# Side-chain changes in a nanobody designed against FliJ

The surface covered by this nanobody was largely helical, with aromatic and aliphatic side chains at its centre and polar and charged ones around them. It belonged to the flagellar protein FliJ from an unclassified Nitratiruptor.

Target sequence: MKKNSLQLFIKENKIQLDKLSNEKRELDVSIDELIAYKQSIIKNIDDLEKQTCQTLFEQIHTINFIRELKLNISKIDFQIEQLEQKKEYILQQMKELRAIKKAYEKLQEKMKKLQQKREEKHEEIMAEESYRFHTNKQ

Starting nanobody: QVQLQESGGGLVQPGGSLRLSCAASGSVSNIFLMGWYRQVPGKERELVATILDNGSSWFADSARGRFTISRGNAKNTVYLQMNNLKPEDTAVYYCWSISIARGGGETWGQGTQVTVSS

Backbone model:
């Protein structure tokens, strides 16, 4: 009963680890996309800052347009931070599951070694009794 | 991935008008910003006009007062109306956009030639 439950738990643990690994990969892709998007907006701001303006009104309009772009960057930074926090949580869960898996694998190996010792001892007893049976005839 | 296709370029006399169009296709969600750059051979591309998804627009000094930029109803098409064209406006005009996309968020069209000549 406990041996079969241990084997099932190890299998379920591996399935959960694979699921968490896939979720992490999806988060990595989303974060990379947001970073690239942010960099494109930063490049546009750089281009706008290089522009010459003839009047104060044109200069103020450009500053306000850049301010709108910078507000969008702040939203992106907040989104990245939220995804990074979720990724850290997933990484911690994966770390815990790997530690549990290693512990159960060690227990499973100890049980195999104990069973092997029982089988080897049984084979020795049976071989001795067979040898005594055949040599005690006479 | 986003793809941009320009149209509307051509040959026009000084003082004439042209209307450039740019249509976005592919993965066209969340296009924050569209706009136009232009490039004269041997020079760097220069920003001409931009428009945000909320309708806010910006123009370079060389275009201000002569050019108008707008977005279509679905916000995935941008138009550049160019009036009172001058020989100095002769260039290849590139549509350009920023959106959430794998590989950079920035997309460029292939360009359309505008030639202003007598």
């Amino acid at each position: 009963m406990k041996k079969n439950s241990l084997q099932l738990f190890i299998k379920e643990n591996k399935i959960q680890l694979d699921k968490l690994s896939n979720e992490k990969r999806e988060l990595d892709v989303s974060i990379d996309e947001l970073i690239a998007y942010k960099q494109s907006i930063i490049k546009n701001i750089d281009d706008l800052e290089k522009q010459t303006c003839q009047t104060l009104f044109e200069q103020i309009h450009t500053i306000n347009f850049i301010r709108e772009l910078k507000l969008n960057i702040s939203k992106i930074d907040f989104q990245i931070e939220q995804l990074e926090q979720k990724k850290e949580y997933i990484l911690q869960q994966m770390k815990e599951l790997r530690a549990i898996k290693k512990a159960y694998e060690k227990l499973q190996e100890k049980m195999k070694k104990l069973q092997q010792k029982r089988e080897e001892k049984h084979e020795e007893i049976m071989a001795e009794e067979s040898y005594r049976f055949h040599t005690n005839k006479q | 991935q986003v793809q941009l296709q320009e149209s509307g370029g051509g040959l026009v006399q000084p003082g004439g008008s042209l209307r450039l169009s740019c249509a976005a296709s592919g993965s066209v969600s969340n296009i924050f910003l569209m706009g136009w750059y232009r490039q004269v051979p041997g020079k760097e591309r220069e920003l001409v006009a931009t428009i945000l998804d909320n309708g806010s627009s910006w123009f370079a000094d060389s275009a201000r007062g002569r050019f108008t930029i707008s977005r279509g109803n679905a916000k995935n098409t941008v138009y550049l109306q160019m009036n009172n064209l001058k020989p100095e406006d002769t260039a290849v005009y590139y549509c350009w956009s920023i959106s959430i996309a794998r590989g950079g968020g920035e997309t460029w069209g292939q360009g359309t030639q505008v030639t202003v000549s007598s």

All structures and binding outcomes were computed, and none came from measurement. Residues are numbered sequentially along each chain, without an antibody numbering scheme.

In the starting model, the nanobody's CDR1 lay against target Y37 and I41, CDR2 covered target F65 and E68, and CDR3 followed the helix from target L34 to N44. Each variant was built on the baseline, the best design up to that point, and every change was in the binder.

## 1. F32Y/G104R

For predicted binding, F32Y/G104R was highly beneficial. In CDR1, tyrosine kept the phenylalanine's packing against target Y37, I41, L69 and N72 and added a hydrogen bond to N72, while binder L52 gained contact with target L69. In CDR3, R104 only grazed target A36, as glycine had. The contacts pointed to the tyrosine, but neither change was tried alone. The pair became the baseline.

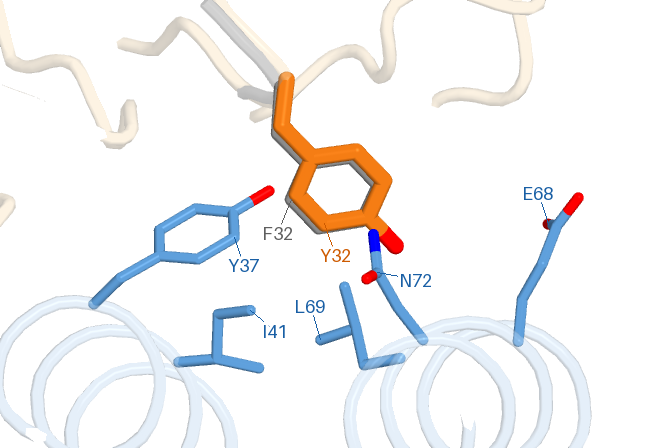
F32Y is shown near target Y37, I41, L69 and N72, with the old side chain gray, the new one orange and target residues blue. Only one of the repeated predictions is pictured each time, with dashes for its possible hydrogen bonds; a bond that most other predictions lack is treated as absent in the text.

## 2. G105M

G105M pushed modelled binding sharply downward. The CDR3 glycine had lain lightly against target A36, Y37 and S40, whereas methionine packed against target E33 and A36. The loop may have needed glycine's small size or backbone freedom more than extra packing. G105 was kept.

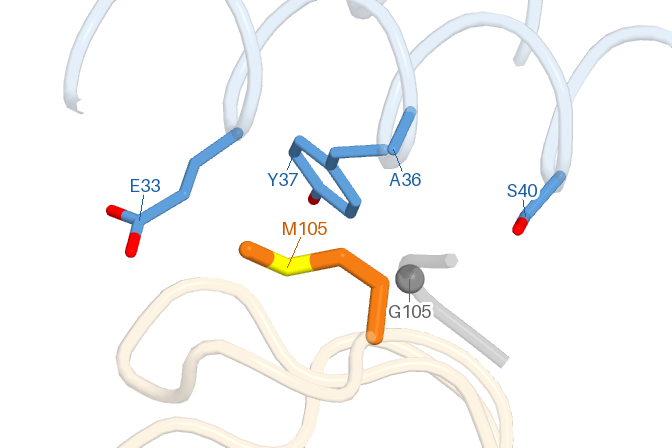
G105M is shown with target E33, A36, Y37 and S40.

## 3. G105L

Against the baseline, G105L was predicted to lose heavily. Glycine's light contact with the target helix gave way to a complex that could not be modelled reliably. As with methionine, there may have been too little room for a bulky side chain, and glycine again stayed.

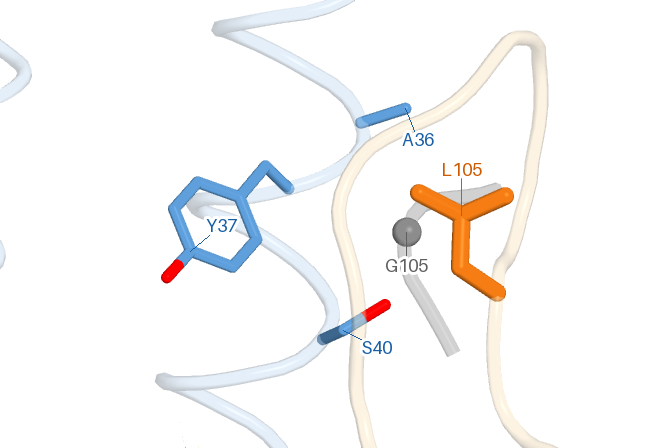
G105L is shown beside target A36, Y37 and S40.

## 4. E106Y

Predicted affinity after E106Y stood far below that of the baseline. The CDR3 glutamate had formed a salt bridge with target K43, which a neutral ring could not reproduce. That loss was a plausible cause, although the variant yielded no dependable pose to inspect. The change was discarded.

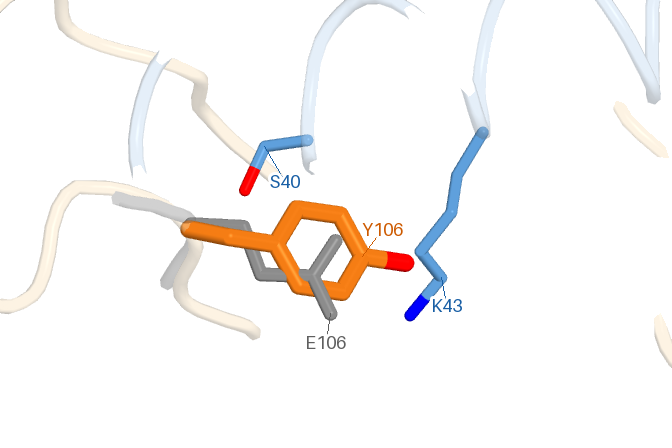
E106Y is laid onto the earlier design's pose, beside target S40 and K43.

## 5. E106D

E106D was beneficial for computed binding. Aspartate preserved the salt bridge with target K43 and added both packing and a backbone hydrogen bond with target S40. Shorter by one methylene, it may have let the loop settle nearer the helix while keeping its charge. D106 entered the baseline.

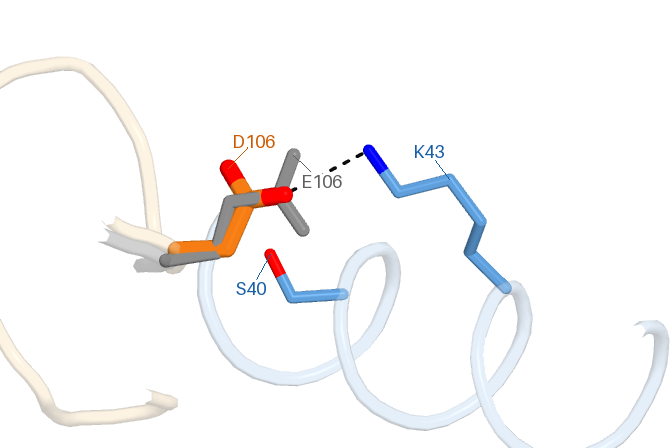
E106D is shown with target S40 and K43.

## 6. Y32H/L33N

Y32H/L33N moved predicted binding downward. Histidine retained contact with target Y37 but lost the tyrosine's packing against I41, L69 and N72. Next to it in CDR1, asparagine formed a hydrogen bond to target N44, which leucine had only brushed. The smaller, more polar ring probably covered the hydrophobic patch less well. The pair was set aside.

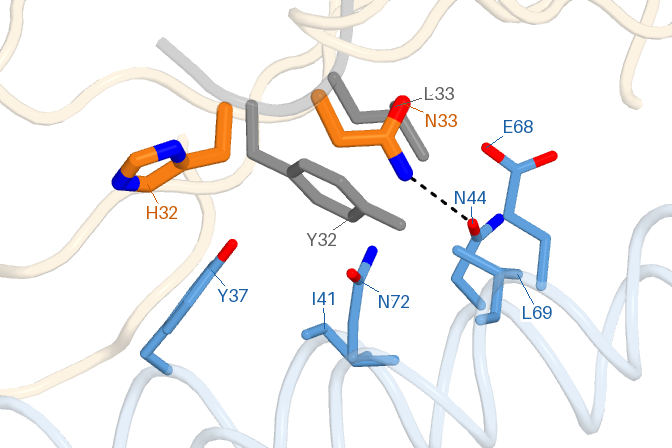
Y32H/L33N is shown among target Y37, I41, N44, L69 and N72.

## 7. L52F/R102L

L52F/R102L was expected to lose to the baseline by a wide margin. In CDR2, phenylalanine met the same target residues as leucine: F65, E68 and L69. In CDR3, R102 had skimmed target V29 and E33, while L102 found no lasting partner. Binder N54 lost its hydrogen bond to target E68, and binder I100 its packing on target L34, suggesting that both loops had shifted. Neither change was kept.

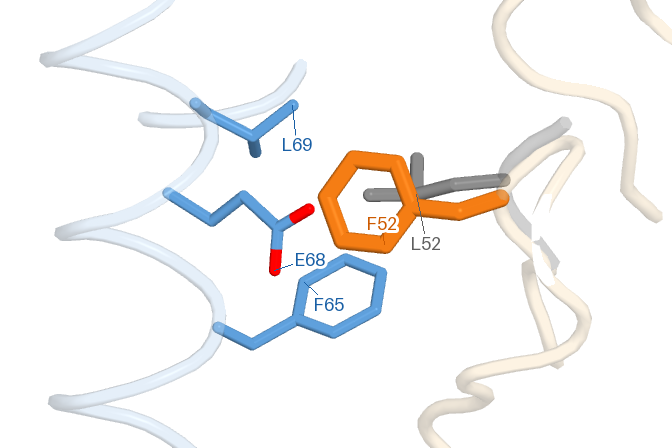
L52F is shown against target F65, E68 and L69.

## 8. L33N

Modelled affinity after L33N stood about level with that of the baseline. The hydrogen bond to target N44 again replaced leucine's faint contacts with target N44 and L69, without evident benefit. This implicated the histidine in the decline of variant 6. The baseline was unchanged.

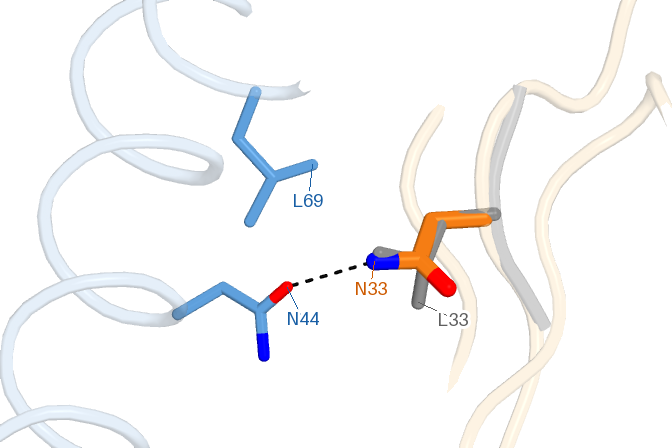
L33N is shown with target N44 and L69.

## 9. S56Y/R104L

For predicted binding, S56Y/R104L was very harmful. In CDR2, serine's hydrogen bond to target E68 gave way to tyrosine packing on target H61, F65 and E68. Binder N54, L52 and I100 also lost contact with target E68, L69 and L34, respectively. L104 only grazed target A36, and removed a positive charge that had been near target K43. Any relief from repulsion was apparently outweighed, and the pair was dropped.

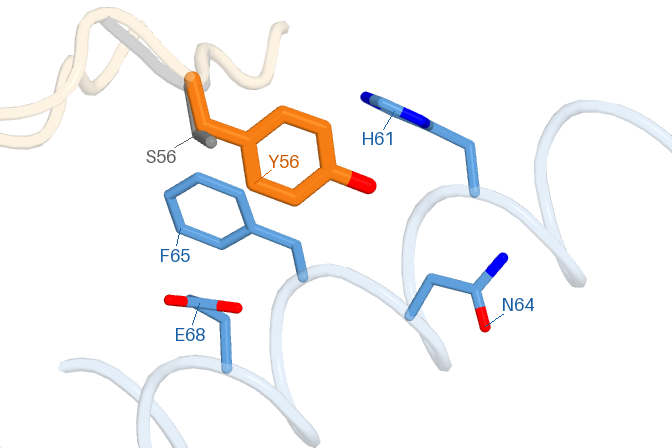
S56Y is shown with target H61, N64, F65 and E68.

## 10. R102L

R102L alone pushed computed binding downward. Leucine packed on target E33 and made a backbone hydrogen bond to it, but binder I100 lost its contact with target L34. Arginine, despite scarcely touching the target, may have suited the acidic E33 better. It was retained, and the larger decline in variant 7 suggested that L52F had carried a cost of its own.

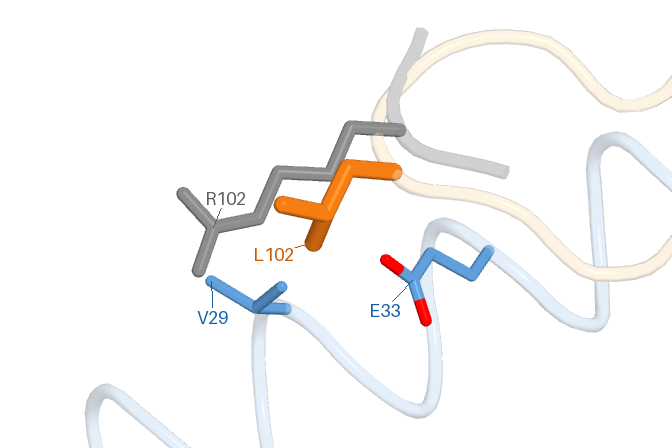
R102L is shown near target V29 and E33.

## 11. I100L

I100L was predicted roughly to tie with the baseline. This CDR3 leucine kept isoleucine's packing on target L34 and Y37 and also reached E33. The site appeared to accept either aliphatic shape, and I100 remained.

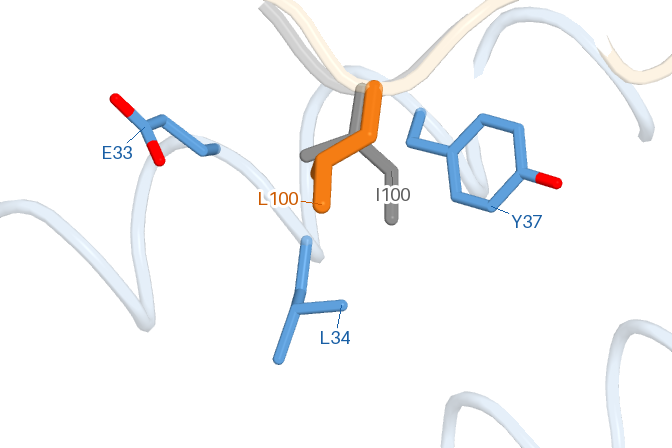
I100L is shown against target E33, L34 and Y37.

## 12. L52Y/D106E

Expected affinity after L52Y/D106E fell far below that of the baseline. No trustworthy pose emerged, so the new contacts were unknown. The pair undid the favorable shortening at position 106 and placed another aromatic ring where leucine had fitted against target F65, E68 and L69. Both changes may have contributed, and neither was adopted.

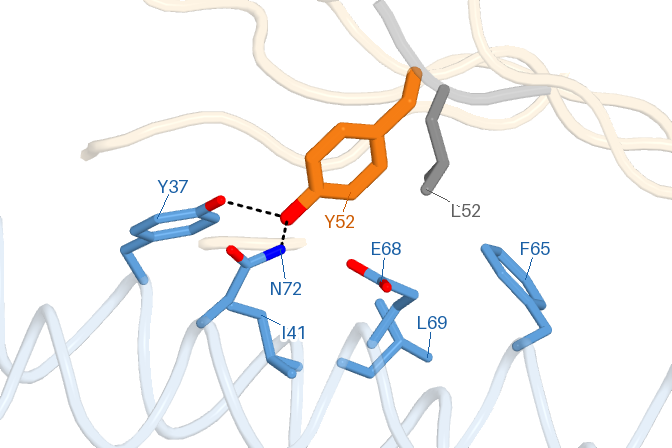
L52Y is shown with target residues including F65, E68 and L69.

## 13. S56E/D106L

S56E/D106L was strongly detrimental to modelled binding. This variant also could not be placed with confidence. On chemical grounds, E56 may have repelled serine's former partner, target E68, while L106 could not replace aspartate's salt bridge with target K43. The baseline stood.

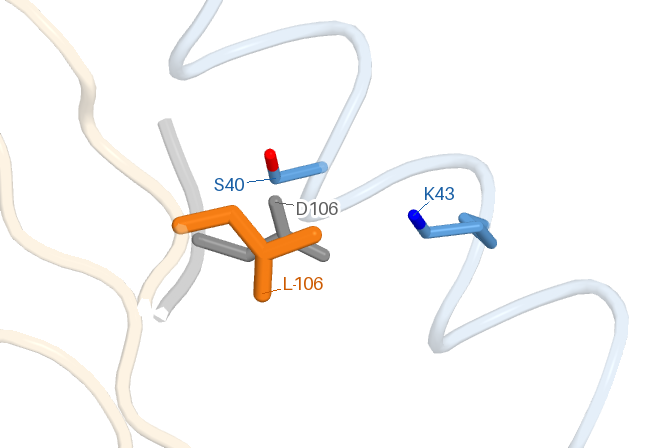
D106L is laid onto the earlier design's pose, near target S40 and K43.

## 14. L33Q/S99A

L33Q/S99A pushed predicted binding upward. Glutamine replaced leucine's marginal contacts with a hydrogen bond to target N44, while CDR3 position 99 only brushed target Y37 before and after. Asparagine had bonded to the same residue without benefit, so the bond alone did not explain the gain. Glutamine's longer reach or an effect of alanine on the loop may have mattered. Both changes joined the baseline.

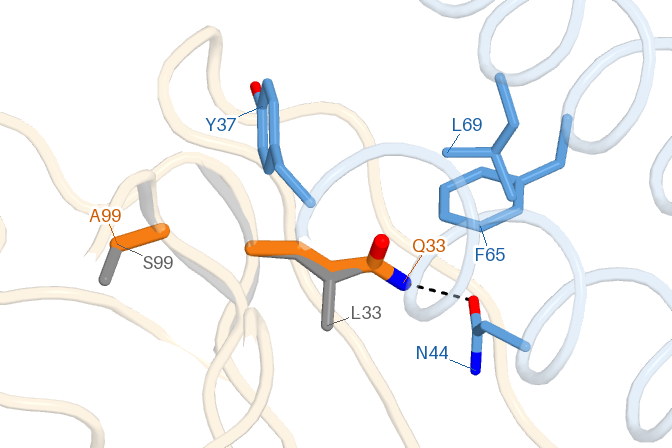
L33Q/S99A is shown with target Y37, N44, F65 and L69.

## 15. S56N/W58T

Against the baseline, S56N/W58T was predicted to lose. Asparagine preserved the hydrogen bond to target E68. The CDR2 tryptophan had packed on target L48, Q51, T62 and F65 and hydrogen-bonded to T62, whereas threonine reached only F65. New hydrogen bonds from binder framework D61 to target Q51 and T52 apparently did not make up for the missing ring. The pair was not kept.

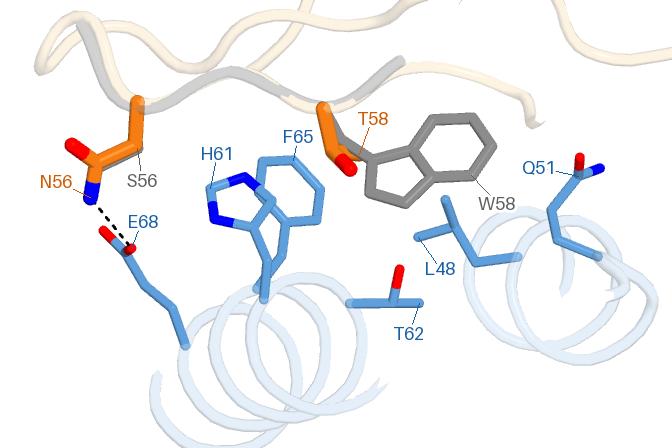
S56N/W58T is shown with target L48, Q51, T62, F65 and E68.

## The resulting design and the target's preferences

The best design carried F32Y/L33Q/S99A/G104R/E106D. It was predicted to bind far better than the starting nanobody, although its interface was modelled with only moderate confidence.

Final sequence: QVQLQESGGGLVQPGGSLRLSCAASGSVSNIYQMGWYRQVPGKERELVATILDNGSSWFADSARGRFTISRGNAKNTVYLQMNNLKPEDTAVYYCWSIAIARGRGDTWGQGTQVTVSS

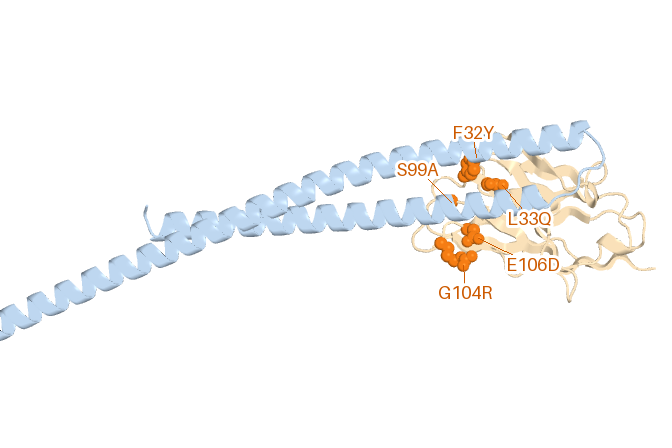
The final complex is shown with the target pale blue, the binder pale orange and the side chains that differ from the start as orange spheres.

At the centre of the site, the predictions favored broad, well-fitted packing: binder Y32 across target Y37, I41, L69 and N72, binder W58 against target L48, T62 and F65, and binder L52 beside target F65. Binder I98 and I100 supplied aliphatic contact around target Y37, with leucine about as suitable at position 100.

Around this core, they favored small polar residues at binder positions 54 and 56 facing target E68, glutamine at 33 facing target N44 (tried only with A99), and arginine at 102, which formed a salt bridge with target E33 in the final model. Aspartate was preferred at 106, near target S40 and K43. Its contacts with S40 persisted, but its salt bridge and the hydrogen bond from binder Y32 were absent from the final model, making those bonds less certain explanations.

The predictions disfavored bulk in place of binder G105, along with variants that removed the acid at 106, put aromatic rings at 52 or 56, placed an acid at 56, or shrank the side chains at 32 or 58. Several of these lessons rested on paired changes. New contacts were seldom an advantage when established ones were lost in exchange.